A nanobody against an anti-anti-sigma factor

Target, an anti-anti-sigma factor from Propionibacteriales (possibly one domain of it): MRDVEVVDRGSHEIVVFLRGDIDDAMEHDLRAALREIALLEEINDLDRVVVDARDVTTMGRAGLCFLLNLERYGEGRFEVDLSALSRPALRALERSHWHHLPVEA

Starting nanobody (VHH): QVQLQESGGGLVQAGGSLRLSCAASGNISGLFITGWYRQAPGKERELVAGISVFGSTKYADSVKGRFTISRDNAKNTVYLQMNSLKPEDTAVYYCAVGRTLNSYRLSSMDYWGQGTQVTVSS

The predicted pose of the binder on its target:
Amino acid sequence: MRDVEVVDRGSHEIVVFLRGDIDDAMEHDLRAALREIALLEEINDLDRVVVDARDVTTMGRAGLCFLLNLERYGEGRFEVDLSALSRPALRALERSHWHHLPVEA
Amino acid sequence: QVQLQESGGGLVQAGGSLRLSCAASGNISGLFITGWYRQAPGKERELVAGISVFGSTKYADSVKGRFTISRDNAKNTVYLQMNSLKPEDTAVYYCAVGRTLNSYRLSSMDYWGQGTQVTVSS
Repeated sequence: MRDVEVVDRGSHEIVVFLRGDIDDAMEHDLRAALREIALLEEINDLDRVVVDARDVTTMGRAGLCFLLNLERYGEGRFEVDLSALSRPALRALERSHWHHLPVEA
Repeated sequence: QVQLQESGGGLVQAGGSLRLSCAASGNISGLFITGWYRQAPGKERELVAGISVFGSTKYADSVKGRFTISRDNAKNTVYLQMNSLKPEDTAVYYCAVGRTLNSYRLSSMDYWGQGTQVTVSS
């Protein structure tokens, strides 16, 4: 299973759901999600984007780049909240904490 | 269940340097952002520098070019190298960690250290 879903919750908040294997096969879908978030921010002036990744089974480079791009785009615009992560998603982020990722958007 | 211990503060002459350390212990899983803040007597606590899980950094305008934030992942320690110190840098310096990727708002930080005093004499 591979899924990314952008949900407008109102009140200047959206939730991005990530489910299953978030790997390089999802690059197109993840870029489309970023574009959708950008459009929603332009229209609604977002305060917060919540990433719900509790159902992620693996998170590869494409998933980490999605989060990095979200961090970059959100600077000065909205807060990115990561309070709902599966253990595999947590481990992937903690490995990037240990290793410097190339800064290539 | 997370403890942050600041160290490296002290008294230094204007123009001098100090290196602050923030060592994290306990269950640090899921904490993605670290900030250094300072509070002078009678003033509000303000962000000095921050670093994210991806290594993105942010600096207050008043310290750009003089202060550098860095991380030693093996030691779970974040550093603030403070060069060209001025008397207006005198404050208690606090480290804090949070669960967002990018928010340095005080309300977004989940755990705080006890602080370390930095005093810069003229």

The site on the target has a helical part, including L67, L68, E71, R72, L93, E94 and W98, and a strand running through E79, V80 and D81. E75, F78, L82 and L85 lie in loops. The nanobody begins with CDR1 and CDR2 mainly against the helices and CDR3 along the strand. Residues are numbered sequentially along each chain, without an antibody numbering scheme.

All structures and binding effects here are model predictions, so experiments might show something different. Each mutant is made from the running best, initially the starting nanobody, and compared with it.

1. What happens with S to R at position 108, in CDR3? Prediction: The mutant ranks better. The binder's S108 offers a hydrogen bond to the target's E79, whereas R108 lies against E79 and forms salt bridges with both it and D81. A long, positively charged side chain appears well suited to this acidic stretch of strand. R108 is carried forward.

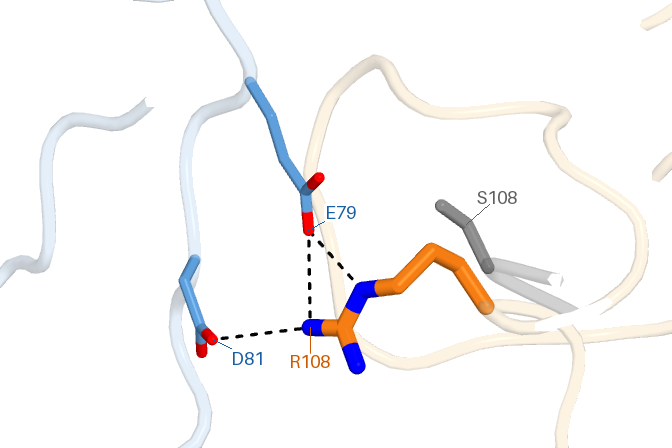
S to R at position 108 beside target E79 and D81, with the old side chain gray, the new one orange and target residues blue. Throughout, dashed lines are the polar contacts of just the one model drawn; the text counts only contacts that most of the models share.

2. How does the binder fare with F to Y at position 54, in CDR2, plus R to S at position 105, in CDR3? Prediction: It ranks far worse. The binder's F54 nestles among the target's L67, L68, E71, L93 and L101, while R105 only grazes E79. The model cannot place the mutant reliably, so there are no new contacts to inspect. Either a hydroxyl among leucines or a charge lost near an acid could hurt, and this pair cannot separate them. Neither substitution is kept.

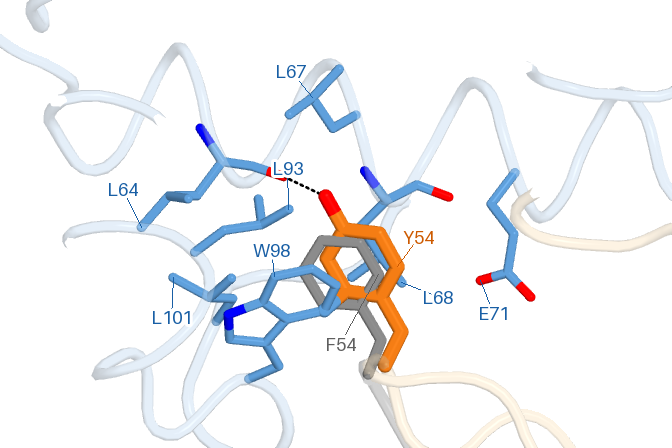
F to Y at position 54, with target residues including L67, L68, E71 and L93.

3. What does N to S at position 102, in CDR3, do? Prediction: Computed binding goes down. The binder's N102 hydrogen-bonds to the target backbone at F78 and V80 and rests against E79 and V80. The shorter serine keeps hydrogen bonds to V80 but no longer reaches F78. Binder T100 gains hydrogen bonds to V80 and D81, yet binder F54 and L101 lose touch with E71, and R108 fits less closely against E79. The longer amide may help seat the whole loop, and N102 stays.

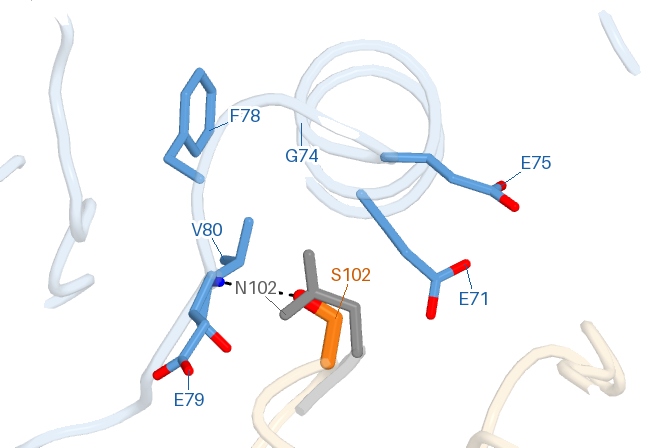
N to S at position 102, with target residues including F78, E79 and V80.

4. What about S to F at position 56, in CDR2? Prediction: The ranking is about the same. The binder gives up serine's hydrogen bond to the target's E71 and instead lays a ring against L68, E71 and R72. Even charged residues have hydrocarbon stems that a ring can cover, and this contact seems roughly to repay the lost bond. The running best is unchanged.

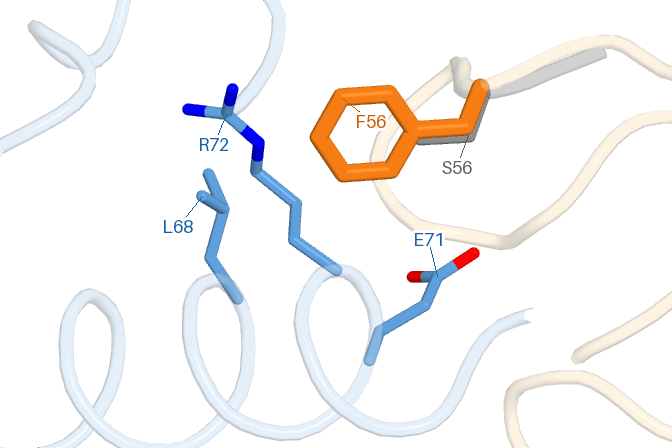
S to F at position 56, with target L68, E71 and R72.

5. And S to N at position 56? Prediction: Computed binding hardly moves. Asparagine preserves the hydrogen bond to the target's E71 and also leans against that residue, while the binder's F54 loses its own contact with E71. One polar side chain seems to serve about as well as the other, and the substitution is not adopted.

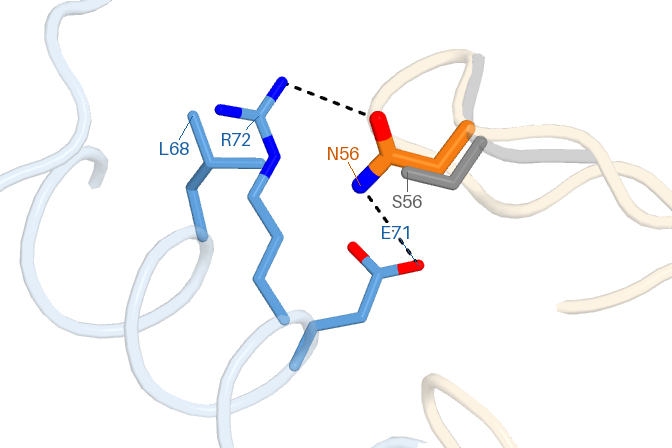
S to N at position 56, with target L68, E71 and R72.

6. What is the effect of F to Y at position 54 by itself? Prediction: The calculation strongly disfavors it. No dependable bound structure emerges, so this substitution alone is enough to produce a loss like that of mutant 2, and the role of R105 remains open. The binder's F54 sits largely among target leucines, where an added hydroxyl may find neither room nor a hydrogen-bond partner. F54 is retained.

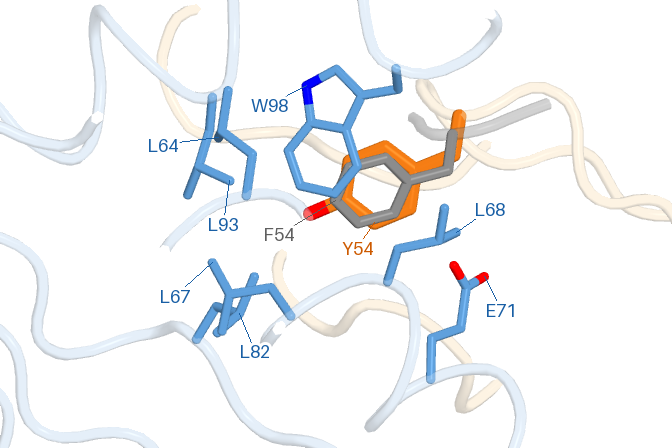
F to Y at position 54, with target residues including L64, L67, L68, L93 and W98.

7. What follows from S to G at position 56 together with R to S at position 108? Prediction: This mutant ranks far worse. Its placement on the target is too uncertain to read. Glycine cannot make serine's side-chain hydrogen bond to the target's E71, and S108 cannot make arginine's salt bridges to E79 and D81. Mutant 1 suggests that losing the arginine costs something, and a more flexible CDR2 may add to that cost. Both substitutions are dropped.

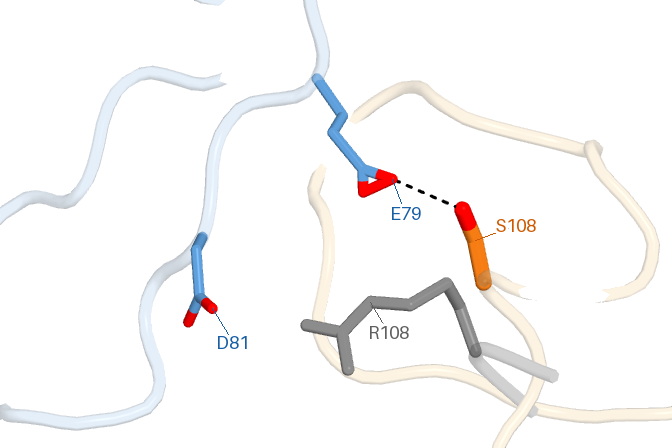
R to S at position 108, with target E79 and D81.

8. How does F to M at position 54 compare? Prediction: The mutant is predicted to bind more weakly. Methionine still touches the target's L67 and L68 but loses the ring's contacts with E71, L93 and L101. Hydrophobicity alone appears insufficient: a slim, flexible chain does not span this pocket as the flat ring does. The binder keeps F54.

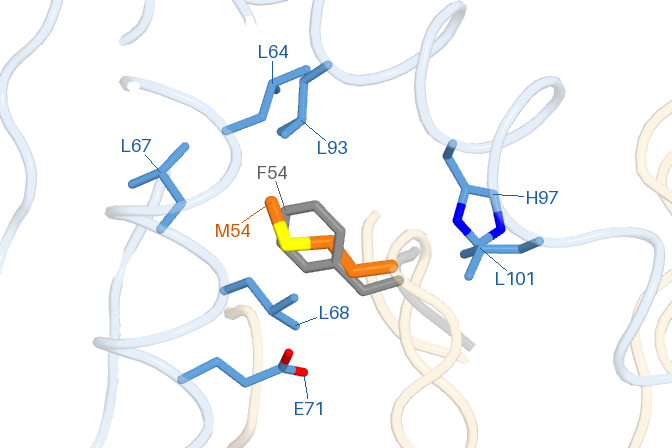
F to M at position 54, with target residues including L67, L68, E71 and L93.

9. What comes of L to F at position 31, in CDR1, combined with S to F at position 56? Prediction: Computed binding goes up. The binder's F56 again trades a hydrogen bond to E71 for contact with the target's L68, E71 and R72, and binder F54 loses touch with E71. Since F56 alone makes little difference in mutant 4, the gain seems to need F31, by itself or in combination. Neither residue at position 31 has a lasting contact with the target, so the contacts do not explain why. Both substitutions join the running best.

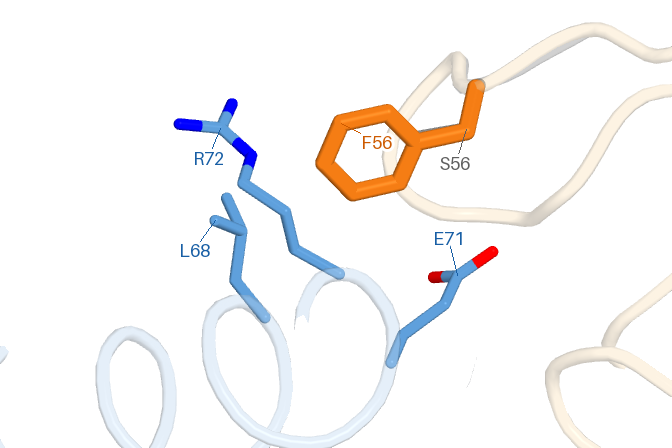
S to F at position 56, with target L68, E71 and R72.

10. What does Y to W at position 104, in CDR3, bring? Prediction: The calculation favors it. Neither ring touches the target consistently, but contacts shift elsewhere. The binder's N102 gains a hydrogen bond to the backbone of target E71, while losing one to V80 and its contact with E79. Binder F32 leaves target L85, and R108 comes near the like-charged target R48. The larger ring may reshape CDR3, though these mixed changes give no clear reason for the gain. W104 is carried forward.

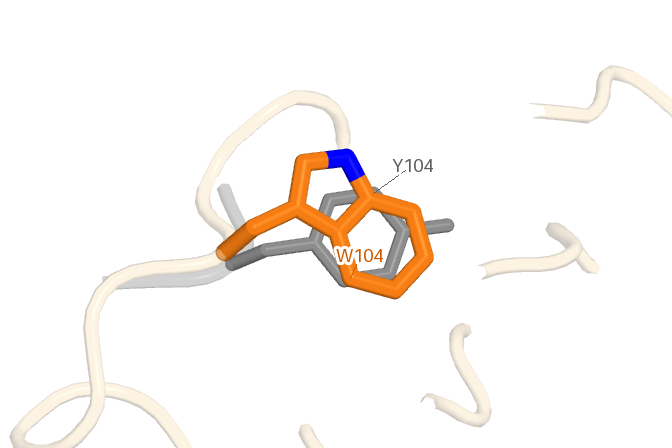
Y to W at position 104, with no target residue close enough to be drawn.

11. What happens with T to S at position 100, in CDR3? Prediction: Computed binding falls steeply. The binder's T100 rests against the target's E79, and with serine the model finds no trustworthy arrangement of the complex. Only a methyl group is removed. Threonine's branching may hold the loop in an extended shape beside the target strand, but the single side-chain contact hardly explains so large an effect. T100 stays.

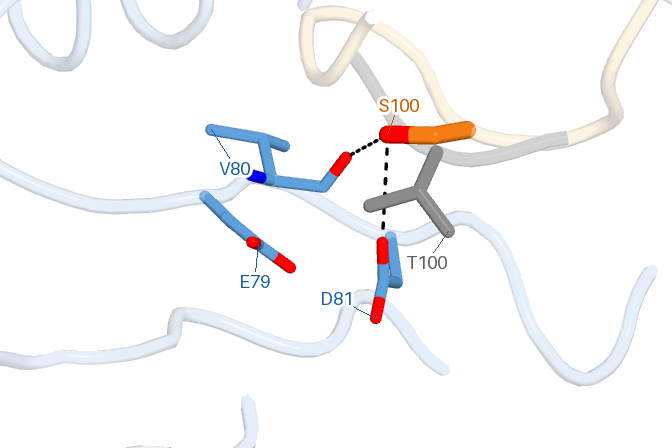
T to S at position 100, with target E79, V80 and D81.

12. What if F to S at position 56 is paired with W to Y at position 104? Prediction: The mutant ranks worse. Both substitutions restore starting residues. The binder's S56 regains its hydrogen bond to the target's E71 in place of the ring's broader contact, and Y104 still has no stable contact. The shifts seen in mutant 10 reverse, and binder T100 loses touch with E79. This fits a benefit from W104, although the loss cannot be divided between the substitutions. The running best keeps F56 and W104.

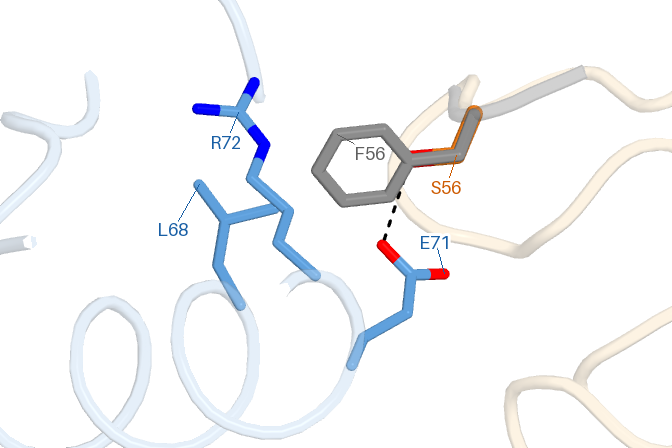
F to S at position 56, with target L68, E71 and R72.

13. How do F to G at position 32, in CDR1, and N to S at position 102 work out together? Prediction: The pair is heavily disfavored by the calculation. The binder's F32 covers the target's L82, L90 and L93, whereas glycine only brushes L82. S102 hydrogen-bonds to the target backbone at F78 and V80, instead of at E71 and F78. Binder R99 picks up contacts with L82 and S83, but G30 loses its hydrogen bond to E94, and T100 and S103 lose interactions with E79. Serine at 102 already hurts in mutant 3, and uncovering the leucines probably adds to the damage. Neither substitution is kept.

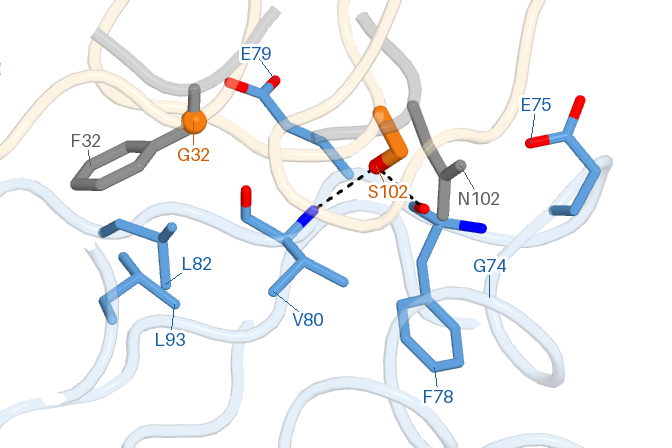
N to S at position 102 and F to G at position 32, with target residues including F78, V80, L82 and L93.

14. What is the result of K to G at position 58, in CDR2? Prediction: It ranks far worse. The binder's K58 forms a salt bridge with the target's E75, and the glycine mutant cannot be positioned with any certainty. The missing charge is a plausible cause, but glycine may also loosen the binder's backbone here. K58 remains.

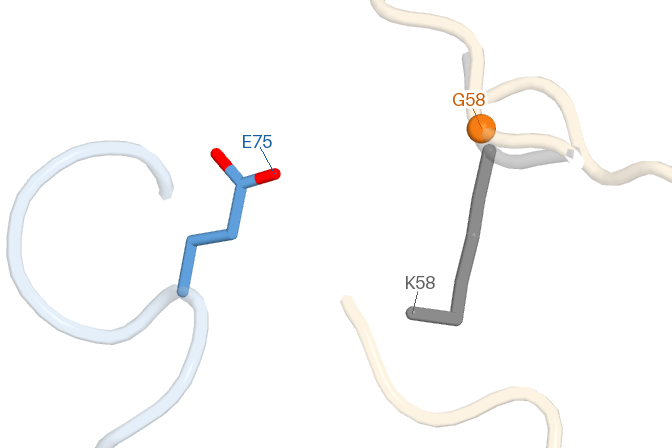
K to G at position 58, with target E75.

15. What about L to Y at position 101, in CDR3? Prediction: The mutant is predicted to bind much more weakly. The binder's L101 tucks between the target's E71, V80 and L82, and its backbone hydrogen-bonds to that of V80. Tyrosine yields no convincing complex. Its longer, rigid, polar-tipped side chain probably fits this recess poorly and could disturb the backbone pairing too. The leucine is retained.

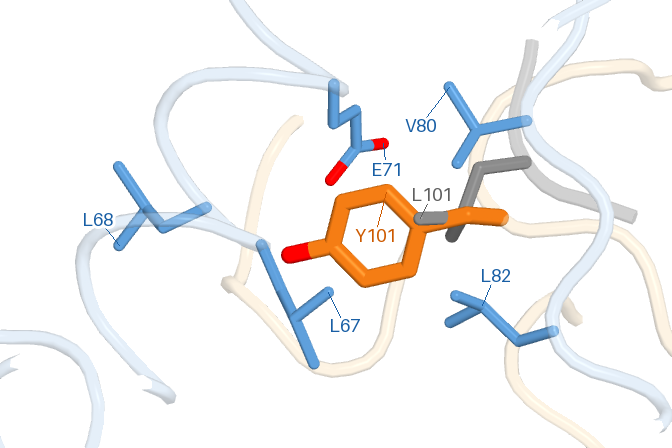
L to Y at position 101, overlaid on the running best's pose, with target L67, L68, E71, V80 and L82.

16. How does F to Y at position 56 turn out? Prediction: Computed binding drops sharply. The binder's F56 lies against the target's L68, E71 and R72, while Y56 sits against R72 and E75. Binder V53 loses contact with target L93, N102 swaps its hydrogen bond from the E71 backbone to V80, and N102 and R108 settle against E79. Serine and asparagine are tolerated here in earlier backgrounds, so polarity alone is an unlikely cause. A hydroxyl at the far end of the ring may instead displace it from L68 and shift CDR2. F56 stays.

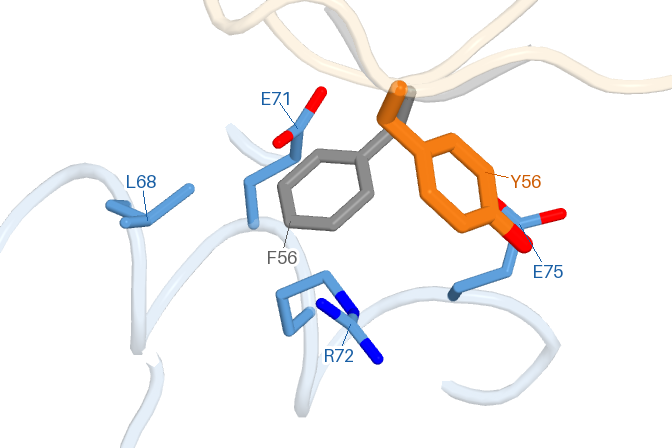
F to Y at position 56, with target L68, E71, R72 and E75.

17. What does F to I at position 32 do? Prediction: The mutant ranks far worse. Isoleucine keeps contact with the target's L82 but not with L90 or L93, and the binder's K58 loses its salt bridge to E75. As with glycine in mutant 13, the smaller residue leaves part of the leucine patch uncovered, suggesting that reach matters as well as hydrophobicity. F32 is kept.

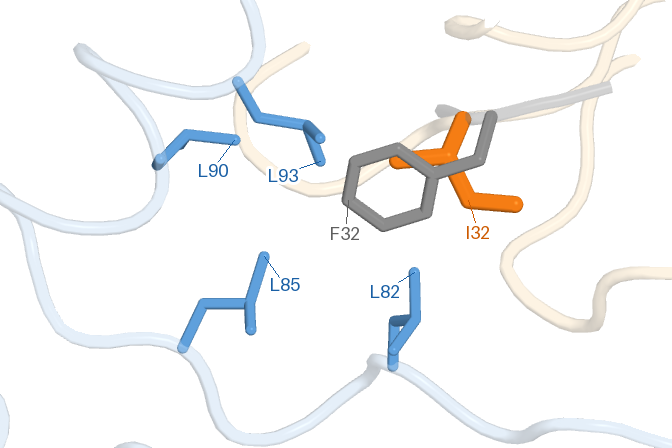
F to I at position 32, with target L82, L85, L90 and L93.

The best design overall is mutant 10, which carries L to F at position 31, S to F at 56, Y to W at 104 and S to R at 108. It ranks far better than the starting nanobody, and its interface is predicted with confidence.

Final sequence: QVQLQESGGGLVQAGGSLRLSCAASGNISGFFITGWYRQAPGKERELVAGISVFGFTKYADSVKGRFTISRDNAKNTVYLQMNSLKPEDTAVYYCAVGRTLNSWRLSRMDYWGQGTQVTVSS

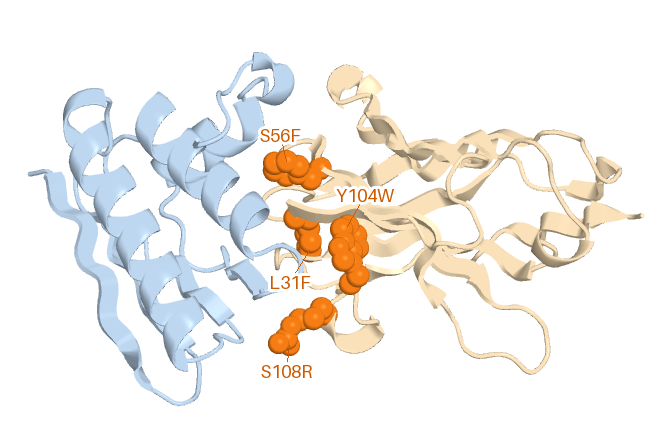
The whole final complex, with the target pale blue, the binder pale orange and the side chains that differ from the start as orange spheres.

What does this target want from a binder? On its hydrophobic surface, the predictions favor phenylalanine at binder position 32, over target L82, L90 and L93, and at position 54, against L67, L68, L93 and W98. Along the strand they favor the binder's T100, L101 and N102: a branched residue beside E79, a leucine in the recess by V80 and L82, and an amide that reaches the target backbone. They also favor positive charge facing the target's acids, with binder R108 at E79 and K58 at E75.

Binder position 56 is more permissive, accepting serine, asparagine or phenylalanine. W104, and F31 in company with F56, are favored without any steady grip on the target, so positions outside the interface deserve attention too. The calculations argue against tyrosine at binder positions 54, 56 and 101, slimmer side chains at 32 and 54, serine at 100 and 102, and glycine at 58.